Antibody variants against a DUF503 protein from Calditerrivibrio nitroreducens

The target is a DUF503 domain-containing protein from Calditerrivibrio nitroreducens, and the sequence used may be a single domain of it. Its site combines a helix with neighboring beta-strand residues, mostly near the C-terminus.

Target sequence: MLIGSLLLKMNIPAARTLKDKRSVINSLKAKLRNKFNVSVAEVGDKDFWQSAEIAIVVVGDESALIDSQLQEVIKFVENTRDAFIVDIQQEIF

Starting antibody Fv: VH: EVQLVESGGGLVQPGGSLRLSCAASGFTFSSYSVHWVRQAPGKGLEWVASITLNSGSTSYADSVKGRFTISADTSKNTAYLQMNSLRAEDTAVYYCARNPKGSILRRFAYWGQGTLVTVSS VL: DIQMTQSPSSLSASVGDRVTITCRASQSINNYLAWYQQKPGKAPKLLIYSAINLQSGVPSRFSGSRSGTDFTLTISSLQPEDFATYYCQQAIYYTGEPVTFGQGTKVEIK

The two are predicted to dock like this:
């Protein structure tokens, strides 16, 4: 059993309130759950208007397949118009 | 608290070999990469090679493929650059560098002070 | 390979000046761009990562911006310690892509 994880550090430059950020981040989380078989949660910077940390986890039995899935998740998030990736931390264990 | 220290530079004739070491201290083992970046006298920065510590995956600049080999010994917190078939154009200060812990983006937050390699007759 | 074209190659400025350095990527690199400062005889120092984020310990007079494939480093009020050479670097995570740097911009005292 292998576990793949991503921690995405995000910037939401147009957010002026926590409500603005929640709208963007909740939409992204819903799209990720809809498109991929992953667990996703906001795990950091919850009180910041323009910053969020999003954790994404997948389980599998081949590291190459997990890596490919995580790369597709990253590419999907990169196409988000309202938020930008600042950092990507990836682990397969 | 994080330190990177290069060693193994020196004077060598064309066609010769050298092995550079990059010893790391001040951090625990985790997912990160080690990189070699060189700078010829009076010139800009040129990436040479990278190794990802948890997978062992390596990559090389076209200018060094087939001649240089990057490796690591995680038990010693040390990366190596084996340089064979050296040429005059390989003359440079060689830096080792690292991305931040866990990040897969190749931004170099930590640098050594560099070691000089001179290739001349 | 992704080429990074940096301009100007050098500039002269006085303490207190606003300084702007540009870097263009030959194709999209998203926000994955870093800026470095290097002083003679020293290793480069990371200033900006992911186009706009200030590295810990770097003064707030440094800032970065992006417009498409064009990236800018700005020093709002040049200080004596800021006379150095500056490099941009694409920081894309793709394992098959070479790391590439801009050619450098030397900032000299006027």
């Amino acid at each position: 059993m292998l576990i793949g994880s991503l921690l995405l550090k995000m910037n939401i430059p147009a957010a002026r309130t926590l409500k603005d950020k929640r709208s963007v981040i909740n939409s992204l989380k819903a799209k990720l759950r809809n498109k991929f078989n992953v667990s996703v949660a906001e795990v950091g910077d919850k009180d910041f208007w323009q910053s969020a940390e999003i954790a994404i986890v997948v389980v599998g039995d081949e590291s190459a397949l997990i890596d490919s899935q995580l790369q597709e998740v990253i590419k999907f998030v990169e196409n988000t118009r309202d938020a930008f990736i600042v950092d990507i931390q990836q682990e397969i264990f | 608290e994080v330190q990177l220290v290069e060693s193994g530079g020196g004077l060598v004739q064309p066609g010769g070999s050298l092995r550079l070491s990059c010893a790391a201290s001040g951090f625990t083992f985790s997912s990160y990469s080690v990189h070699w970046v060189r700078q010829a006298p009076g010139k800009g920065l040129e990436w040479v090679a990278s190794i990802t510590l948890n997978s062992g995956s390596t990559s090389y600049a076209d200018s060094v493929k087939g001649r240089f080999t990057i490796s690591a010994d995680t038990s010693k917190n040390t990366a190596y650059l084996q340089m064979n078939s050296l040429r005059a154009e390989d003359t440079a200060v060689y830096y080792c560098a690292r991305n931040p812990k866990g990040s897969i983006l190749r931004r170099f937050a930590y640098w050594g002070q560099g070691t000089l390699v001179t290739v001349s007759s | 390979d992704i080429q990074m074209t940096q301009s100007p190659s050098s500039l002269s400025a006085s303490v207190g000046d606003r300084v702007t350095i540009t870097c263009r990527a030959s194709q999209s690199i998203n926000n994955y761009l870093a800026w470095y400062q290097q002083k003679p005889g020293k290793a480069p120092k990371l200033l900006i990562y992911s186009a706009i984020n200030l590295q810990s310990g770097v003064p707030s007079r440094f800032s970065g911006s992006r417009s498409g494939t064009d990236f800018t480093l700005t020093i709002s009020s040049l200080q004596p310690e800021d006379f150095a050479t500056y490099y941009c670097q694409q920081a894309i995570y793709y394992t098959g892509e070479p790391v590439t740097f801009g050619q450098g911009t030397k900032v000299e005292i006027k």

Numbering runs sequentially along each chain, and antibody residues are labeled heavy or light. All structures and binding outcomes here are predictions, with no measured affinities behind them.

At the start, heavy CDR-H3 lies along target Asp87 to Gln90, while the light chain covers target Phe84 to Val86 and reaches Ile74 and Glu78 on the helix. Each variant is compared with the baseline, the best design so far.

The first variant combines heavy Ile104→Leu and light Ser50→Asp. The isoleucine packs on target Ile88 and Gln90 and shares a backbone hydrogen bond with Ile88; the serine rests on target Val86 and hydrogen-bonds to its backbone. The pair is predicted to destabilize the complex severely, and no reliable pose emerges. Leucine's different branching may fit poorly, or aspartate may be costly to bury against valine.

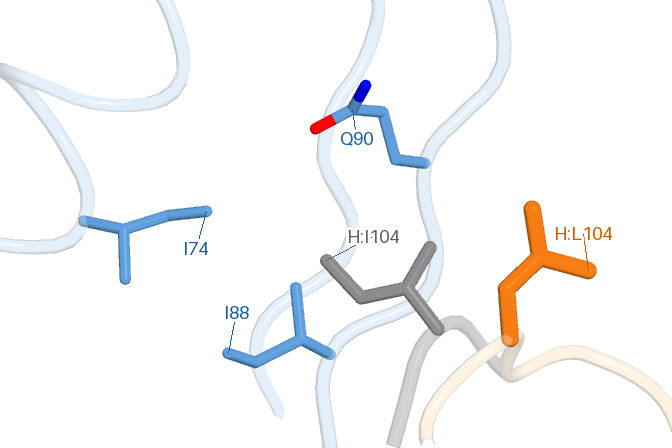
Heavy Ile104→Leu overlaid on the baseline pose, with the old side chain gray, the new one orange, and target Ile74, Ile88 and Gln90 blue. Each close-up shows one of several predicted models, with close polar atoms joined by dashes; the description keeps to bonds found in a majority of the models.

Next come heavy Ser31→Glu, where serine grazes target Glu91, and heavy Leu105→Pro, where leucine packs against target Asp87 and Ile88. Computed binding goes down sharply, leaving the pose uncertain. Proline could distort the loop along the strand, and glutamate could repel Glu91.

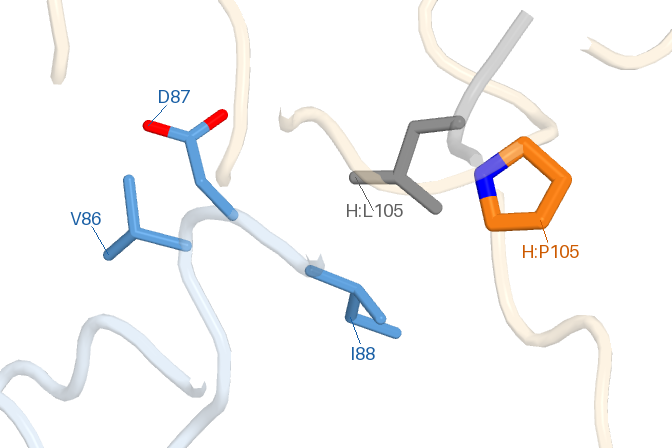
Heavy Leu105→Pro beside target Val86, Asp87 and Ile88.

Light Tyr32→Gly is paired with light Tyr49→Arg. Tyr32 hydrogen-bonds to target Glu78 and packs on it and Ile85, while Tyr49, in the framework, just brushes target Val86. The variant is predicted to be very damaging and has no dependable pose. Glycine gives up both ring and hydroxyl, and arginine puts charge by a nonpolar side chain; either may contribute.

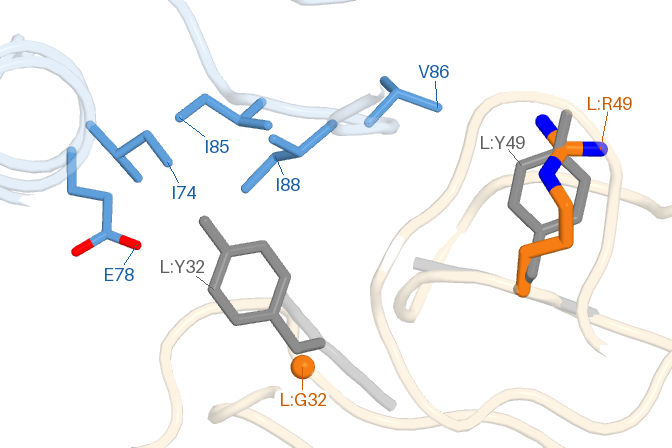
Light Tyr32→Gly and Tyr49→Arg overlaid on the baseline pose near target Glu78, Ile85 and Val86.

Heavy Ser31→Asn and light Asn30→Lys replace residues in faint contact with target Glu91 and Glu78, respectively. The swaps are predicted to be tolerated, with little net change. The new asparagine still grazes Glu91, the lysine brushes target Asn79, and light Tyr32 stops packing on Ile85. The lysine forms no salt bridge with Glu78, which may be why its charge brings no evident gain.

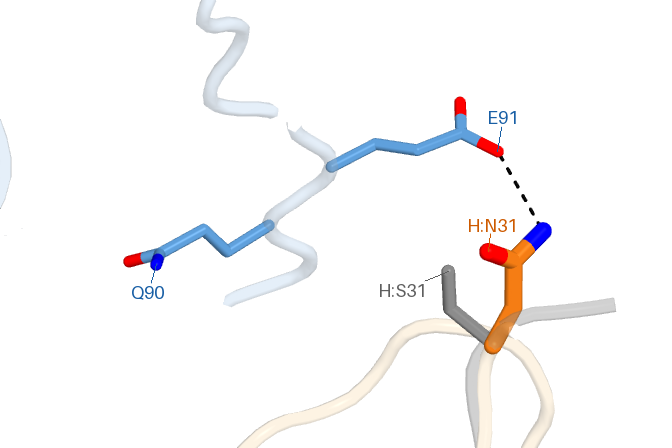
Heavy Ser31→Asn near target Gln90 and Glu91.

Within CDR-H3, heavy Ser103→Gly accompanies heavy Ile104→Val. The serine hydrogen-bonds to target Asp87, and the isoleucine holds target Ile88 by backbone and side chain. Computed binding falls steeply, and the antibody cannot be placed with confidence. Losing a hydroxyl while shortening the adjacent side chain plausibly loosens the loop's hold.

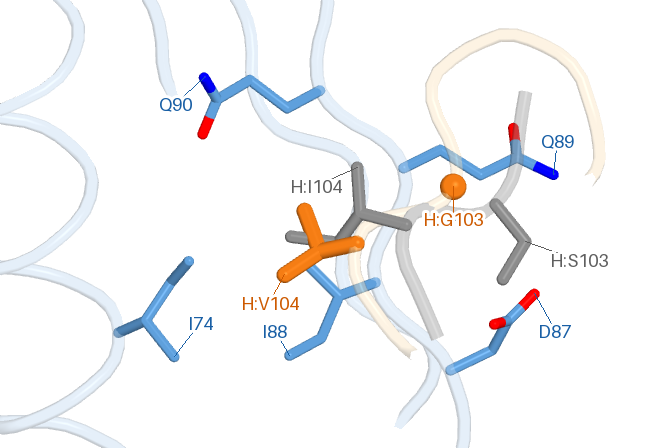
Heavy Ser103→Gly and Ile104→Val with target Asp87, Ile88, Gln89 and Gln90.

Heavy Ser103→Asp and light Tyr32→Trp change hydrogen-bond partners of target Asp87 and Glu78, respectively. Together they are predicted to destabilize the complex. Tryptophan keeps the Glu78 bond and packs on Ile85 and Ile88, but aspartate only skims Ile88 and Gln89. Heavy Ile104 loses its backbone bond and heavy Leu105 its packing. New contacts from heavy Asn54, light Asn30 and light Tyr94 to target Ser63, Glu78 and Lys75 do not compensate. Repulsion from Asp87 may push the loop away, though the larger ring could also displace it.

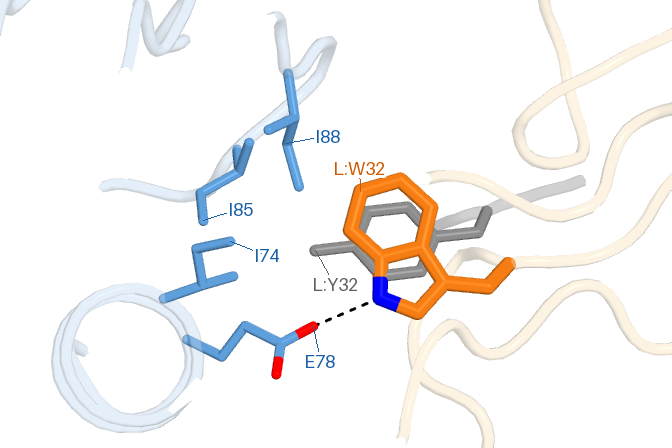
Light Tyr32→Trp among target Ile74, Glu78, Ile85 and Ile88.

Heavy Ser30→Asn and heavy Ser55→Asn alter residues with no lasting target contact. Computed binding stays about level. Neither asparagine engages the target, as is reasonable for mild polar swaps outside the interface.

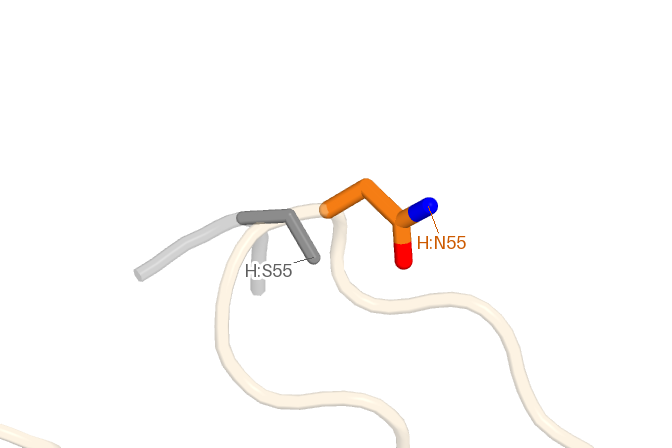
Heavy Ser55→Asn, with no target residue close enough to draw.

Light Ile52→Asn and light Ile92→Gly replace an isoleucine that grazes target Asn11 and another without steady contact. The pair is predicted to stabilize the complex, and both swaps enter the baseline. Neither new residue holds a target contact, so the gain has no direct explanation; shedding hydrophobic bulk may help the loops settle. In this baseline, light Asn31 bonds to the backbone of target Ile85, and light Tyr93 also reaches target Gln71.

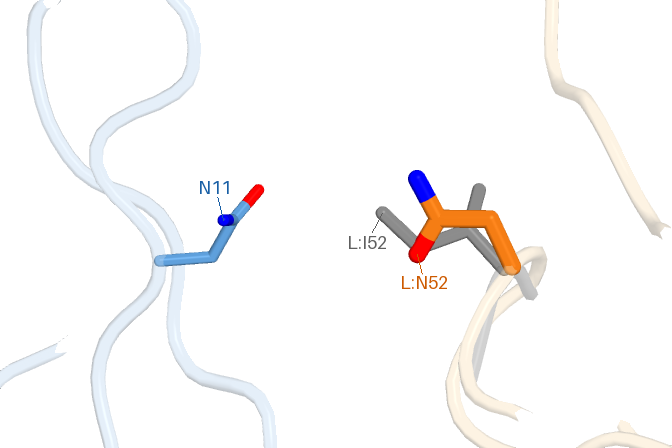
Light Ile52→Asn near target Asn11.

Heavy Ser103→Asp returns, now with light Tyr93→Trp. The serine bonds to target Asp87; the tyrosine packs on target Gln71, Ile74, Glu78 and Ile88 and hydrogen-bonds to Glu78. A large destabilization is predicted, without a trustworthy pose. Aspartate again brings like charge toward Asp87, and tryptophan may be too broad for the space between helix and strand.

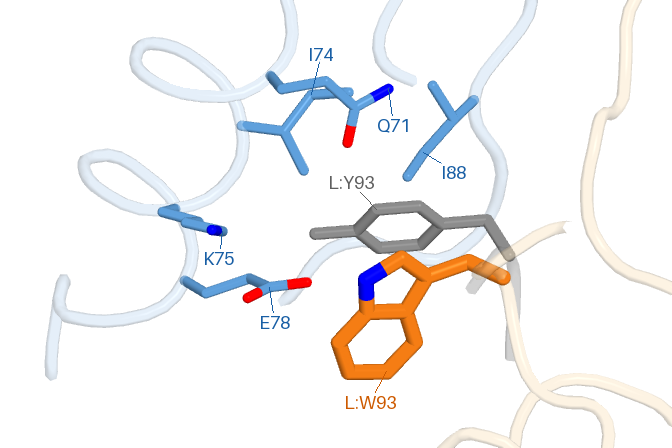
Light Tyr93→Trp overlaid on the baseline pose among target Gln71, Ile74, Glu78 and Ile88.

Heavy Gly102→Arg is combined with light Asn31→Tyr. In this baseline the glycine only skims target Ile88 to Gln90, while the asparagine bonds to the backbone of target Ile85. The variant is predicted to be tolerated but no better, and is not kept. Arginine packs on Gln89 and Glu91, makes a salt bridge to Glu91 and bonds backbone to backbone with Gln90. Tyrosine trades the Ile85 bond for packing on Phe84. Gains and losses may cancel, or the salt bridge may be worth little.

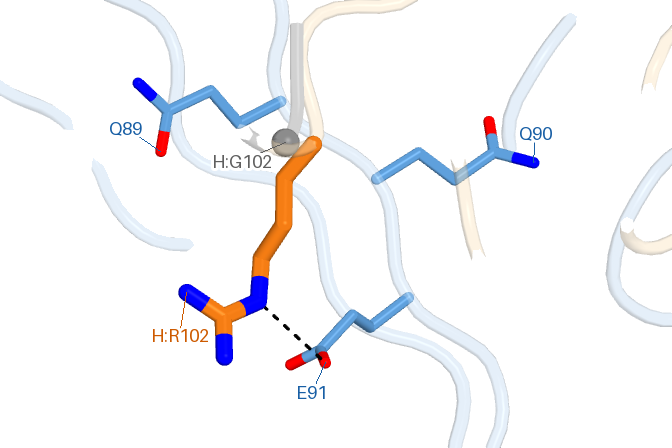
Heavy Gly102→Arg alongside target Gln89, Gln90 and Glu91.

Light Asn31→Val and light Tyr32→Met change neighbors that hydrogen-bond to the target's Ile85 backbone and Glu78, respectively. Computed binding goes down a long way. Valine merely brushes Phe84 to Val86, methionine keeps only the Ile85 packing, and light Tyr49 and Asn53 come off Val86. Since the preceding variant loses the Asn31 bond at no net cost, the tyrosine's hold on Glu78 seems the likelier loss to matter.

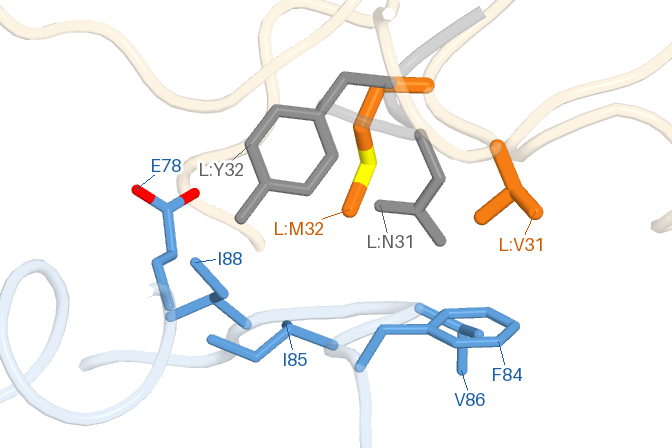
Light Asn31→Val and Tyr32→Met near target Glu78, Phe84, Ile85 and Val86.

Light Tyr32→Met also appears with light Tyr93→Ser, replacing tyrosines that both pack on and bond to target Glu78. This is predicted to be highly damaging. Serine keeps a Glu78 hydrogen bond but none of the packing, and methionine rests only on Ile85. Light Tyr49 and Asn53 again leave Val86, while heavy Ser55 gains contact with target Asp67 and light Asn30 with the Glu78 backbone. A hydroxyl alone apparently cannot stand in for the rings.

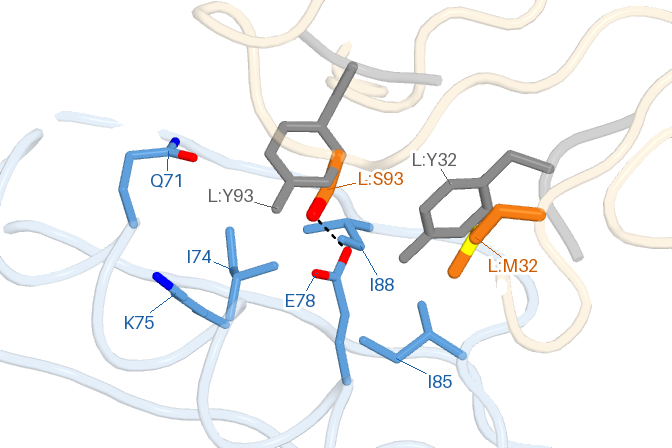
Light Tyr32→Met and Tyr93→Ser around target Ile74, Glu78, Ile85 and Ile88.

Light Ser50→Tyr and light Tyr93→Thr alter the serine on target Val86 and the ring bridging the target's helix and Ile88. The predicted complex is far less stable, with no convincing pose. Tyrosine may crowd Val86, while threonine is probably too short to span the gap.

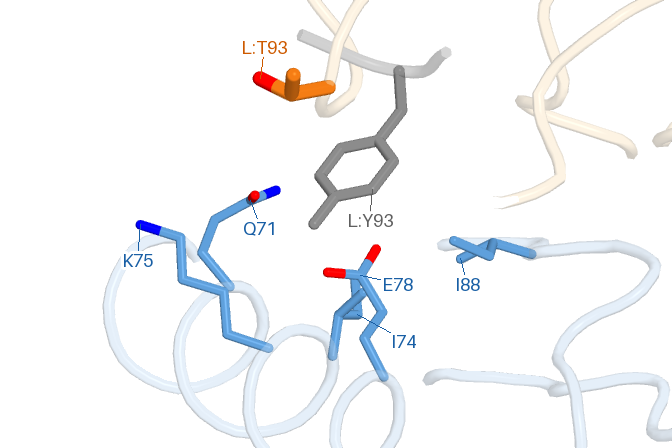
Light Tyr93→Thr overlaid on the baseline pose with target Gln71, Ile74, Glu78 and Ile88.

Heavy Asn99→Gln changes a residue without steady contact, and light Tyr94→Thr replaces a hydrogen-bond partner of target Glu78. The combination is predicted to be advantageous and becomes the baseline. Neither new residue makes a lasting contact, so the Tyr94 bond appears dispensable. The contacts do not explain the gain, which could come from either swap's effect on loop shape.

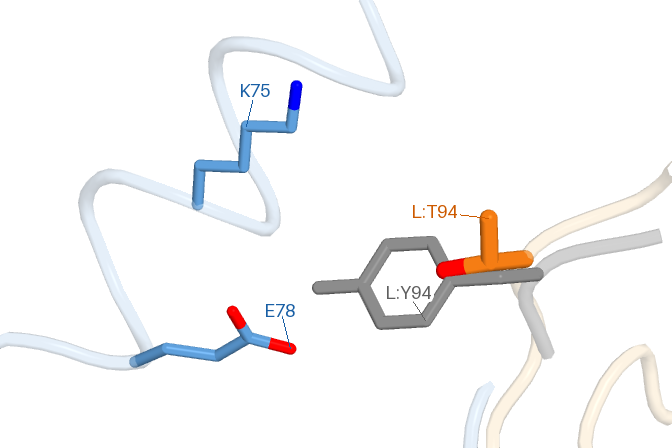
Light Tyr94→Thr near target Lys75 and Glu78.

Heavy Ser31→Gly, at a position now clear of the target, joins heavy Ile104→Val, where isoleucine packs on and backbone-bonds to target Ile88. Computed binding drops substantially. Yet valine keeps both interactions and glycine stays out of contact, so no lost contact accounts for it. Valine may fill the space less completely, or glycine may loosen CDR-H1.

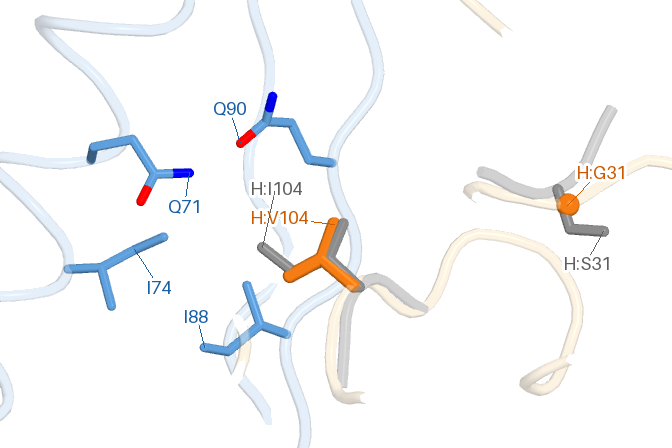
Heavy Ile104→Val and Ser31→Gly with target Gln71, Ile74, Ile88 and Gln90.

Light Asn30→Tyr and light Tyr93→Asn replace a residue grazing target Glu78 and the ring seated between helix and strand. The swaps are predicted to destabilize the complex greatly. The pose shifts, and neither new residue holds the target. Every variant that replaces Tyr93 fares poorly, suggesting that this ring helps position the antibody, although it never changes alone.

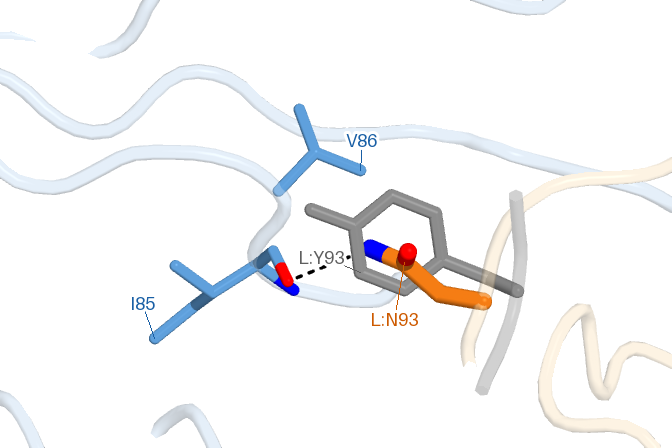
Light Tyr93→Asn near target Ile85 and Val86, with the baseline antibody overlaid on the variant's pose.

Heavy Tyr32→Arg, at a position without steady contact, is paired with heavy Gly102→Arg, where glycine now shares a backbone bond with target Gln90. The prediction is for severe damage, with the pose unresolved. Because Arg102 is tolerated in an earlier variant, suspicion falls on losing heavy Tyr32, on repulsion between the arginines, or on the changed baseline.

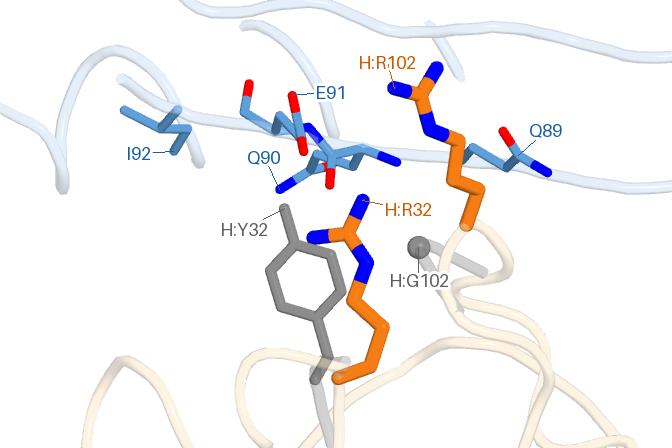
Heavy Tyr32→Arg and Gly102→Arg overlaid on the baseline pose near target Gln89, Gln90, Glu91 and Ile92.

Heavy Ser30→Asn, away from the target, comes with heavy Ser103→Leu, which replaces the serine bonded to target Asp87. Computed binding goes down. Asparagine stays out of contact, leucine packs on Asp87 and Gln89 without a hydrogen bond, and light Tyr32 loses its Ile85 packing. Asn30 is tolerated earlier, so leucine is the likelier cause: it covers a carboxylate without offering it a polar partner.

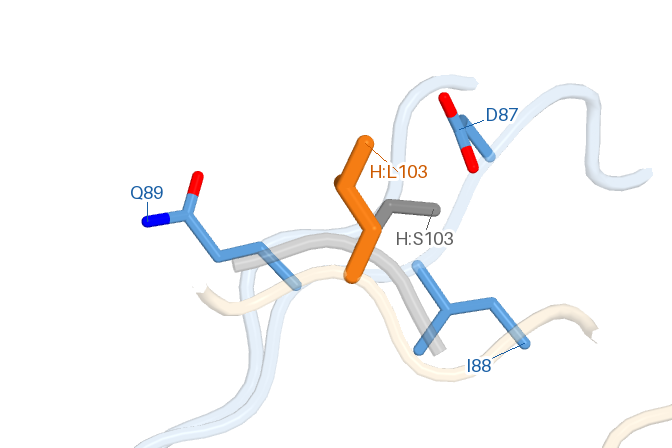
Heavy Ser103→Leu against target Asp87, Ile88 and Gln89.

The best design overall carries heavy Asn99→Gln with light Ile52→Asn, Ile92→Gly and Tyr94→Thr. Its predicted binding is far better than the start's, and its interface is modelled with confidence.

Final sequence: VH: EVQLVESGGGLVQPGGSLRLSCAASGFTFSSYSVHWVRQAPGKGLEWVASITLNSGSTSYADSVKGRFTISADTSKNTAYLQMNSLRAEDTAVYYCARQPKGSILRRFAYWGQGTLVTVSS VL: DIQMTQSPSSLSASVGDRVTITCRASQSINNYLAWYQQKPGKAPKLLIYSANNLQSGVPSRFSGSRSGTDFTLTISSLQPEDFATYYCQQAGYTTGEPVTFGQGTKVEIK

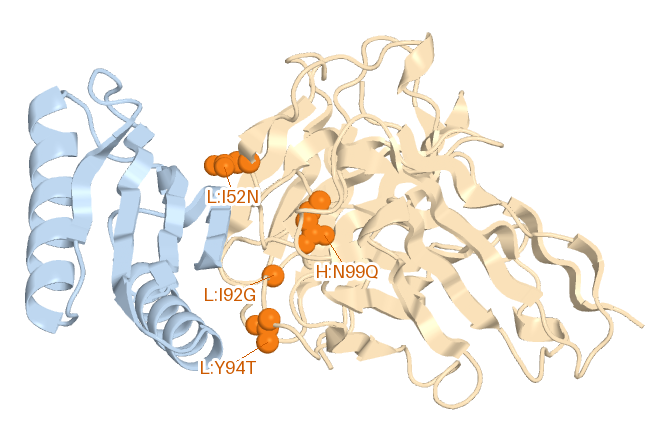
The final complex, with the target pale blue, the antibody pale orange and the side chains changed from the start as orange spheres.

Along the target's strand, the predictions favor backbone pairing, with heavy Gly102 meeting Gln90 and heavy Ile104 meeting Ile88. Target Asp87 suits a small hydrogen-bond donor at heavy Ser103 and a positive charge at heavy Arg107, though that arginine is never varied. Target Ile88 suits the hydrophobic packing of heavy Ile104 and Leu105. Target Val86 takes a small polar residue at light Ser50, supported by light Tyr49 and Asn53.

At the helix, the predictions favor tyrosines at light positions 32 and 93, each giving target Glu78 a hydrogen bond while its ring covers nonpolar surface: target Ile85 for the first, Ile74 and Ile88 for the second.

The swaps that appear in variants with weaker predicted binding, and are best avoided, include replacing either tyrosine, putting acid, leucine or glycine at heavy 103, reshaping heavy 104 or 105, and adding charge or bulk at light 50. Because swaps come in pairs, each individual assignment is an inference. The computed gains come from leaving this core intact and changing residues around it, mostly to smaller ones, without any steady target contact from the new side chains.